# Side-chain substitutions in a minibinder against a Streptomyces peptidase inhibitor

The target was a peptidase inhibitor from Streptomyces, or possibly one domain of it, with the sequence: MTARISTRLALISGATLLGGGLAFAPSAGAASPEAPARTSAGVSAPAGAEQAAAPPGCPREYYCVYLHARYGGEDYFFKDDNRSWSRWAIFNNDSSSWNNGVSGLGVALYGEENYGRKLGCLPRGQGWTQHRPNDDGESNKWMRC

The starting design was a minibinder of 72 residues: QPDYPPNSEAYLLYRRYKSANQQYQRYRLEVERLKSDSDASRREYERRKEEAAEKRRRFRAAKREYRAFLAQ

Computed backbone of the complex, before any changes:
């Protein structure tokens, strides 16, 4: 998703220009090879087998960013790279996010527009239950972590 | 979001940063609306661009100051 589920979906991002028509794809990380998904949040995650489910409503193929920790509050779904979040309320207001992509790529989060000052790279099928730093996100880019 | 004591240095810097961020976003959105509107006069568009640029400078300064405080 899509703008229909979130009133904050970006309409100007490249792939999100699918005319508001909204479709979801299966979660990544279940393909062969079998990549376990995990949530990164303060406490070390178990090596290997533990897999956290994507937050409800986070569409497949999307990076889902949330106003509050633990995937709470208003959500913003990004299918493509975004040089600037400044058109959306999530700009410098992000607290958690989940990579529900299907391509095997991670998503890099940046503290400046135009991919400046990389904050981290979130692997496929994983989430940050609390961004650190919080409220610092301004752009995102799909890439191999 | 951060839970700072009222009127602490952290609280005031955070509030200024968030306020400046909101102002920049409002002006940026107006610029984008005017850019896509075929009826917008060229003068109005250029004026709004200048206003957004000033808001962006203030926003960047406030963010830098807040982040520098956090790094102490």
């Amino acid at each position: 998703m899509t703008a229909r589920i979130s009133t904050r979906l970006a309409l100007i991002s490249g792939a999100t220009l699918l005319g508001g028509g909204l479709a979801f794809a299966p979660s990544a990380g279940a393909a062969s090879p079998e990549a376990p998904a995990r949530t990164s949040a303060g406490v070390s995650a178990p090596a290997g087998a533990e897999q956290a489910a994507a937050p409800p409503g986070c569409p497949r193929e999307y990076y889902c960013v949330y106003l509050h920790a633990r995937y709470g509050g208003e959500d913003y779904f990004f299918k493509d790279d975004n040089r600037s979040w400044s058109r959306w309320a999530i700009f410098n207001n992000d607290s958690s996010s989940w990579n529900n992509g299907v391509s095997g790529l991670g998503v890099a989060l940046y503290g400046e527009e135009n991919y400046g000052r990389k904050l981290g790279c979130l692997p496929r099928g994983q989430g940050w239950t609390q961004h650190r730093p919080n409220d610092d996100g301004e752009s995102n880019k799909w890439m191999r972590c | 979001q951060p839970d700072y004591p009222p009127n602490s240095e952290a609280y005031l810097l955070y509030r200024r940063y968030k306020s400046a961020n909101q102002q920049y976003q409002r002006y940026r959105l107006e610029v984008e609306r005017l850019k896509s509107d075929s009826d917008a006069s060229r003068r109005e568009y250029e004026r709004r661009k200048e206003e957004a640029a000033e808001k962006r400078r203030r926003f960047r300064a406030a963010k830098r100051e807040y982040r520098a405080f956090l790094a102490q």

The site consisted mainly of target loops, spanning Ser86 to Asn93, Gly111 to Arg117 and Pro133 to Asp136, together with the strand residue Glu138. The binder's first helix lay along the Ser86 to Asn93 segment and reached Asp135, while its second helix presented basic side chains to the target's Glu113, Asp136 and Glu138.

All structures and effects on binding were computed, so they are plausible estimates rather than measurements. Each mutant was compared with the reference, meaning the highest-ranked design up to that point.

## 1. F59H

Replacing Phe59, in the binder's second helix, with histidine lowered computed binding. The phenyl ring had rested against the target's Phe91, and the mutant could not be placed on the target with confidence. Histidine is also aromatic, but it is smaller and more polar, and probably made a poorer partner for that hydrophobic ring. The starting design remained the reference.

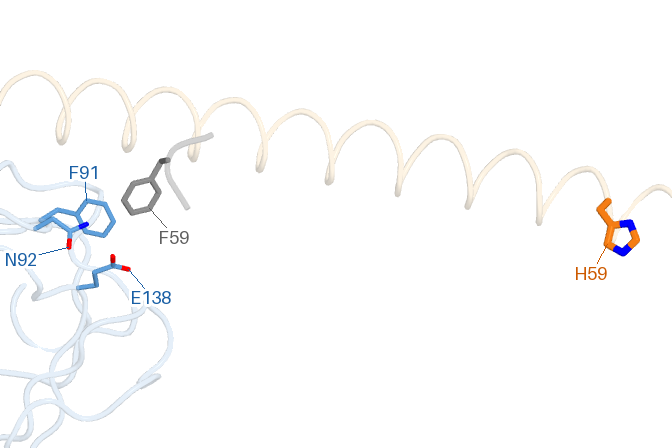
F59H laid onto the reference pose, with the old side chain in gray, the new one in orange and target residues Phe91, Asn92 and Glu138 in blue. These views use one predicted model apiece and draw its polar contacts as dashes; the text follows the consensus of the predictions, so the two can differ.

## 2. F59I

The F59I mutant ranked lower than the reference and was set aside. No reliable pose emerged, so the contacts of Ile59 were unknown. Because isoleucine is nonpolar, the result suggested that hydrophobicity alone was insufficient, and that the reach or flat face of phenylalanine mattered beside the target's Phe91.

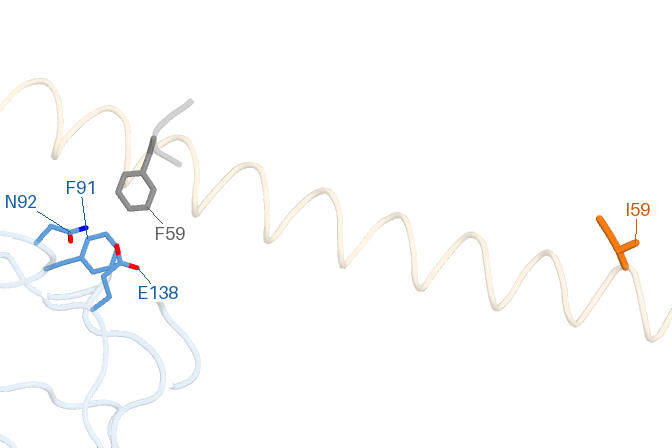
F59I laid onto the reference pose, beside target residues Phe91, Asn92 and Glu138.

## 3. K63R

Computed binding went down with K63R, in the second helix. Lys63 had formed salt bridges with the target's Asp136 and Glu138, and hydrogen bonds to Asn92 and the backbone of Gly111 and Asp136. The mutant's placement was uncertain. Arginine preserves the charge, but its broad guanidinium group may have fitted poorly among partners surrounding a compact amine, especially with the target's positive Arg117 nearby. Lys63 was retained.

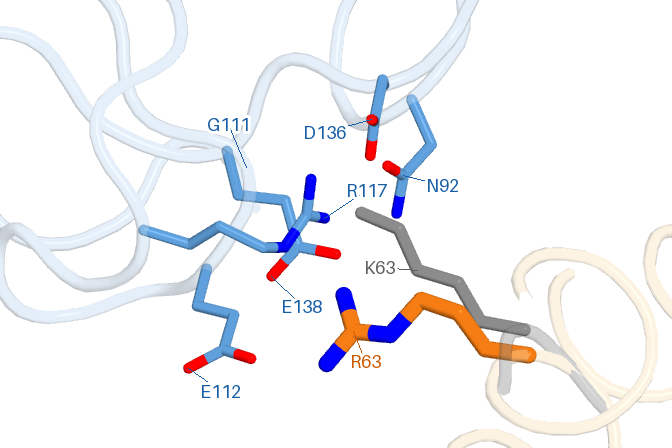
K63R laid onto the reference pose, among target residues Asn92, Gly111, Arg117, Asp136 and Glu138.

## 4. L29A

Shortening Leu29 of the first helix to alanine left computed binding essentially unchanged. The leucine had leaned against the target's Arg87, whereas alanine made no persistent contact. That packing therefore seemed to contribute little in this background, and the reference stayed as it was.

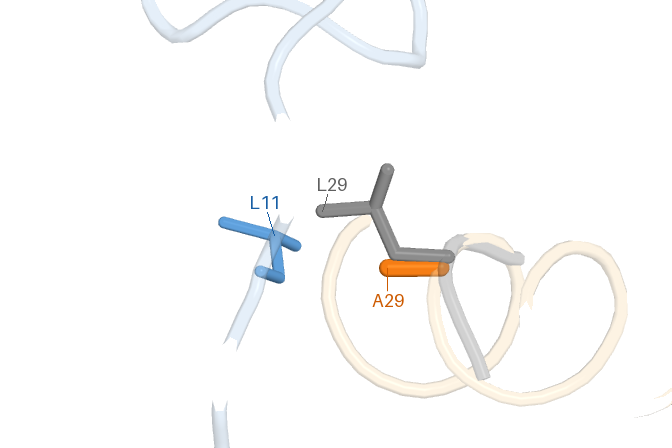
L29A, with the earlier binder laid onto the mutant's pose and target residue Leu11 drawn.

## 5. F59R

With arginine in place of the binder's Phe59, the design ranked lower. A positive side chain might in principle have paired with the target's Glu113 or Glu138, but there was no dependable pose in which to examine this. Polar, aliphatic and charged replacements had now all fallen short, consistent with a preference for a phenyl ring against the target's Phe91. Phe59 was kept.

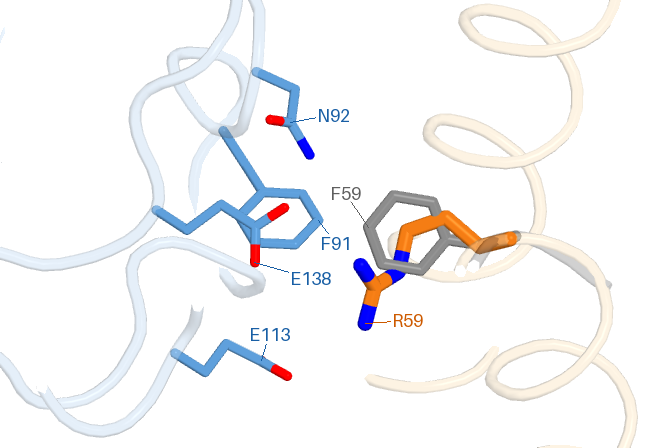
F59R laid onto the reference pose, near target residues Phe91, Asn92, Glu113 and Glu138.

## 6. Q25L

The Q25L substitution, in the first helix, raised computed binding. Gln25 had touched the target's Phe91 and hydrogen-bonded to the backbone of Ser86 and Trp88. Leu25 gave up those bonds and nestled against Ser86, Ala89 and Phe91, while the binder's Tyr24 lost its hydrogen bond to the target's Glu113.

An interfacial hydrogen bond largely replaces one made with water, so its net value can be small. Covering this partly nonpolar patch with leucine was plausibly worth more. The mutant became the reference.

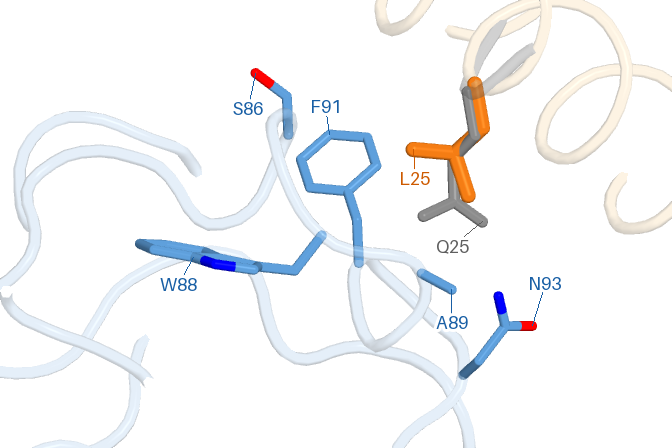
Q25L, with the earlier binder laid onto the mutant's pose, beside target residues Ser86, Trp88, Ala89, Phe91 and Asn93.

## 7. D3E

Exchanging Asp3 for glutamate, in the binder's N-terminal loop, gave a mutant that ranked higher. Neither residue held a steady contact with the target, and the substitution only lengthened the side chain by a methylene group without altering its charge. The contacts did not explain the gain. D3E/Q25L was carried forward as the reference.

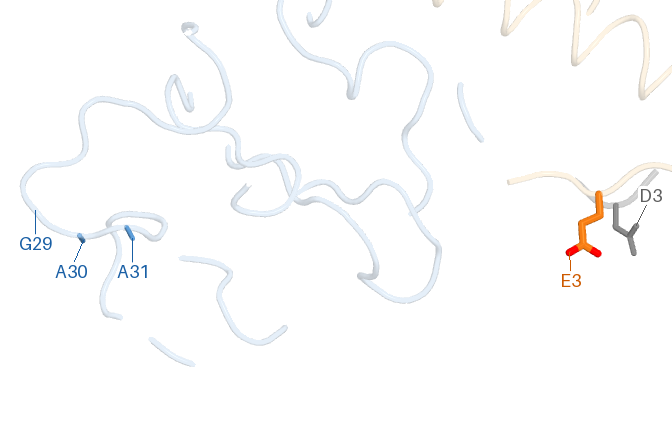
D3E, shown with target residues Gly29, Ala30 and Ala31.

## 8. R28K

Computed binding fell sharply when Arg28, in the first helix, became lysine. Arginine had both hydrogen-bonded to the target's Ser86 and lain against it, whereas lysine kept only the hydrogen bond. The binder's Phe59 also lost a contact that it made with the target's Asn92 in the reference. Since charge was conserved, the larger, planar end of arginine may have helped to seat the helix. Arg28 stayed.

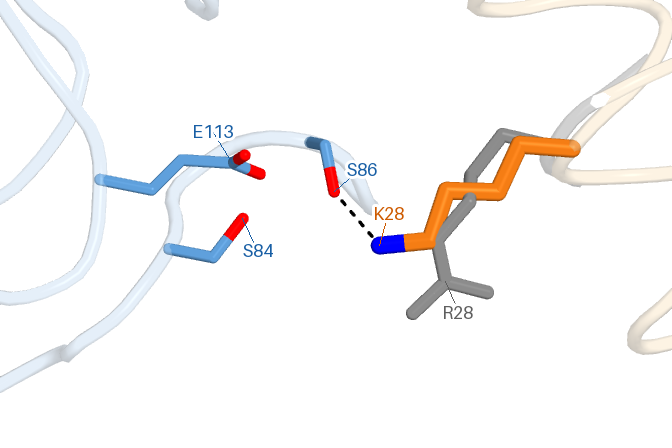
R28K beside target residues Ser84, Ser86 and Glu113.

## 9. R60M

The R60M mutant ranked far below the reference and was discarded. From the second helix, Arg60 had formed salt bridges with the target's Glu113 and Glu138. Methionine, long but uncharged, found no lasting partner. The binder's Tyr24 gained packing against the target's Ser86, while Phe59 parted from the target's Asn92. The likeliest cause of the drop was the loss of a positive charge facing these carboxylates.

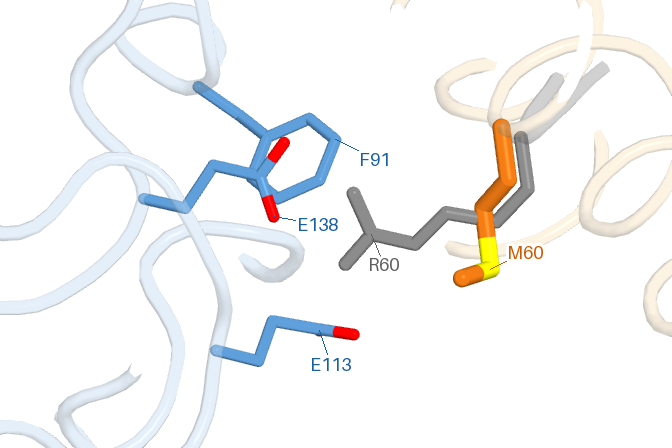
R60M with target residues Phe91, Glu113 and Glu138.

## 10. E32L

Placing leucine at position 32 of the first helix, instead of glutamate, sent computed binding up. Glu32 had made no stable contact, despite having a charge complementary to the target's Arg87, whereas Leu32 settled against that residue. Arginine offers an aliphatic stem and a flat face as well as a charge, which may explain why a nonpolar neighbor suited it. D3E/Q25L/E32L became the reference.

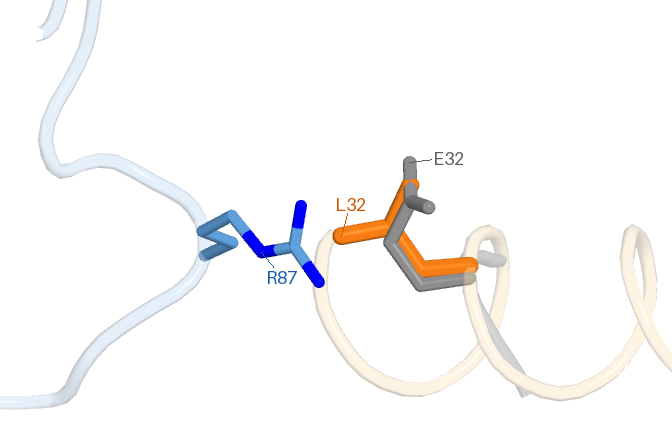
E32L beside target residue Arg87, with the earlier binder laid onto the mutant's pose.

## 11. L32D

Changing the binder's new Leu32 to aspartate brought computed binding down steeply. Where leucine had lain against the target's Arg87, aspartate only grazed it. The short, strongly hydrated side chain presumably offered neither useful packing nor a well-placed ion pair. With both acidic residues ranking below leucine, surface contact appeared to matter more here than opposite charge. Leu32 was retained.

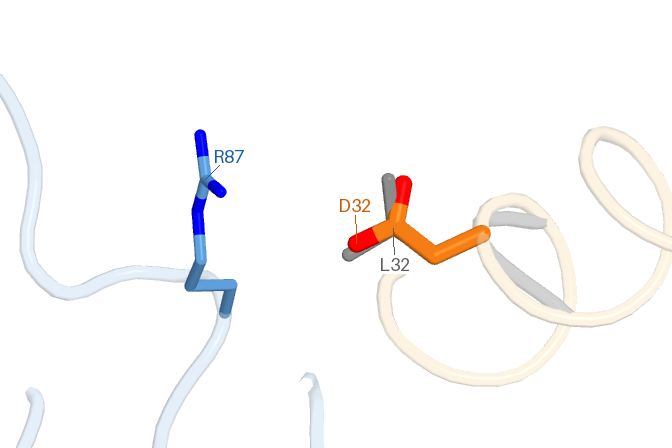
L32D and target residue Arg87, with the earlier binder superposed on the mutant's pose.

## 12. N21E

The N21E substitution, in the first helix, ranked much lower and was not adopted. Asn21 had hydrogen-bonded to the backbone of the target's Phe91 and to Asn92, against which it also packed. Glu21 merely rested against Phe91, and the pose shifted. The binder's Tyr14 lost its hydrogen bond to the target's Asp135, and Tyr17 lost its hold on Asn92. New contacts from the binder's Tyr24 and Phe59, to the target's Glu113 and Glu138 respectively, evidently did not compensate.

Glutamate is longer than asparagine and its carboxylate cannot donate hydrogen bonds, so it probably disrupted a closely fitted polar network.

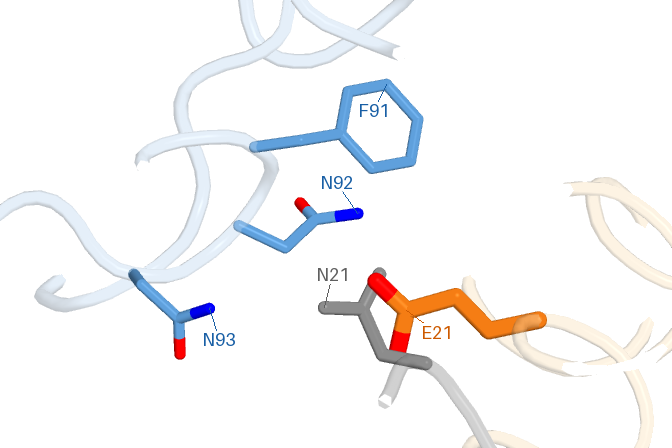
N21E next to target residues Phe91, Asn92 and Asn93.

## 13. Y4N

A large fall in computed binding followed Y4N, in the binder's N-terminal loop. Neither Tyr4 nor Asn4 engaged the target consistently, yet the pose moved. The interface contacts offered no explanation, although the tyrosine might have supported the binder's own structure. The reference was unchanged.

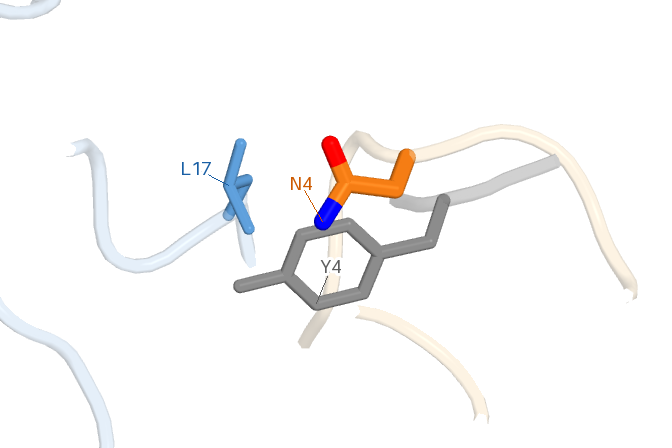
Y4N, with the earlier binder laid onto the mutant's pose and target residue Leu17 drawn.

## 14. L32Y

The L32Y mutant ranked about level with the reference. Tyrosine lay against the target's Arg87, as leucine had done. This position on the first helix thus seemed to accept either an aliphatic or an aromatic surface, provided that it reached the arginine. With no clear gain, Leu32 remained.

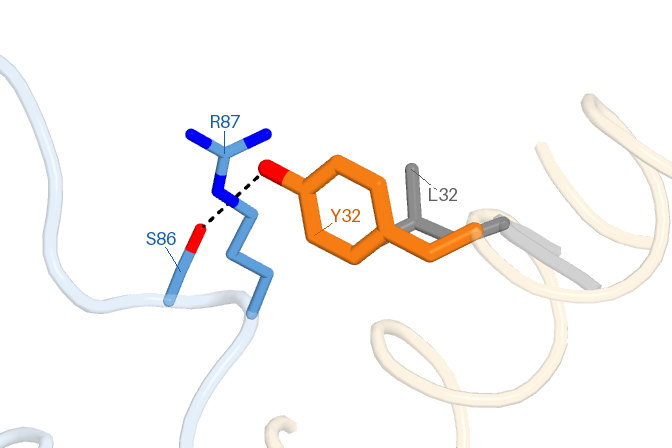
L32Y alongside target residues Ser86 and Arg87.

## 15. Y4E

When the binder's Tyr4 was replaced by glutamate, computed binding dropped greatly. Position 4 had no steady target contact before or after, but the pose shifted. The binder's Arg60 gained a salt bridge with the target's Glu112, and Arg67 a hydrogen bond to the backbone of the target's Asn134. These additions left the fall unexplained and showed that new contacts need not mean a higher rank. Tyr4 was kept.

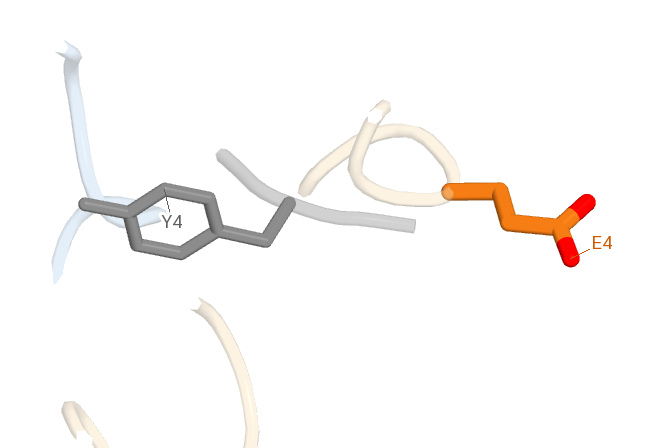
Y4E, with the earlier binder laid onto the mutant's pose and no target residue near enough to be drawn.

## 16. Y4P

Proline in place of the binder's Tyr4 ranked lower, though by less than asparagine or glutamate. Like tyrosine, it made no persistent target contact. The pose changed, and the binder's Gln1 formed a main-chain hydrogen bond with the backbone of the target's His131. Every replacement of Tyr4 had moved the pose, suggesting an indirect structural role that the contacts could not establish. The substitution was dropped.

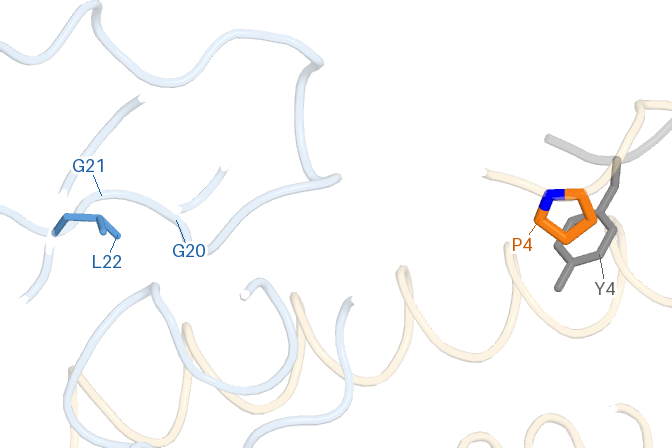
Y4P, shown with target residues Gly20, Gly21 and Leu22.

## 17. L25Q

Returning the binder's Leu25 to glutamine reduced computed binding by a wide margin. Gln25 recovered its hydrogen bonds to the backbone of the target's Ser86 and Trp88, and the binder's Tyr24 again bonded to Glu113. However, position 25 now packed only against Phe91, the pose shifted, and the binder's Arg28 lost its hydrogen bond and packing with Ser86. The reversal supported the preference for leucine in a background that now included D3E/E32L, and the reference stood.

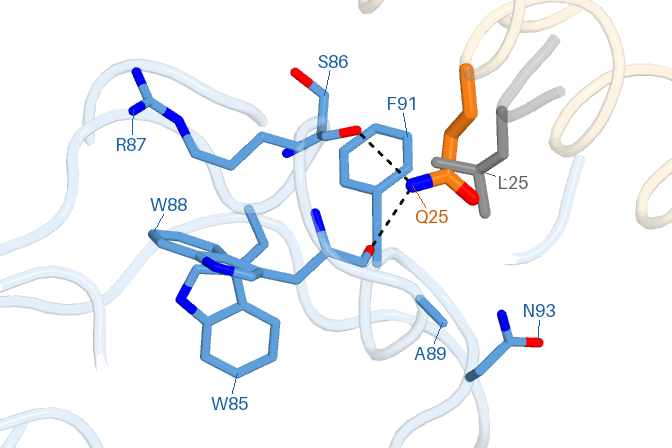
L25Q among target residues Trp85 to Ala89, Phe91 and Asn93.

## The final design and what the target favors

The best design overall was D3E/Q25L/E32L, which ranked far above the start and had a confidently predicted interface. Its sequence was: QPEYPPNSEAYLLYRRYKSANQQYLRYRLEVLRLKSDSDASRREYERRKEEAAEKRRRFRAAKREYRAFLAQ

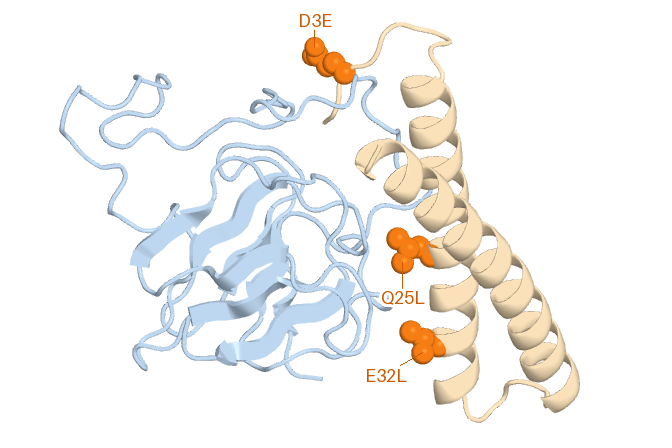
The final complex, with the target in pale blue, the binder in pale orange and the D3E/Q25L/E32L side chains as orange spheres.

The predictions favored nonpolar cover for the target loop from Ser86 to Phe91. On the binder, this meant leucine at position 25, phenylalanine at 59, and leucine or tyrosine at 32 against the target's Arg87. Position 29 tolerated alanine in the starting background.

Around this packing, the predictions favored particular polar side chains on the binder: Asn21 for the target's Asn92 and Phe91 backbone, Arg28 for Ser86, Arg60 for Glu138, and Lys63 for Asp136 and Glu138. The binder's Tyr14, Tyr17, Lys18, Tyr24, Arg56 and Arg67 also lined the interface but were not varied. Glu3 and Tyr4 were preferred in its N-terminal loop, for reasons the contacts did not reveal.

The choices to avoid, as modelled, were acidic residues at binder position 32, glutamate at 21, glutamine at 25, loss of the charge at 60, and replacement of Phe59 or Tyr4. Even exchanging lysine and arginine lowered computed binding at positions 28 and 63, where the target appeared to select for side-chain shape beyond charge alone.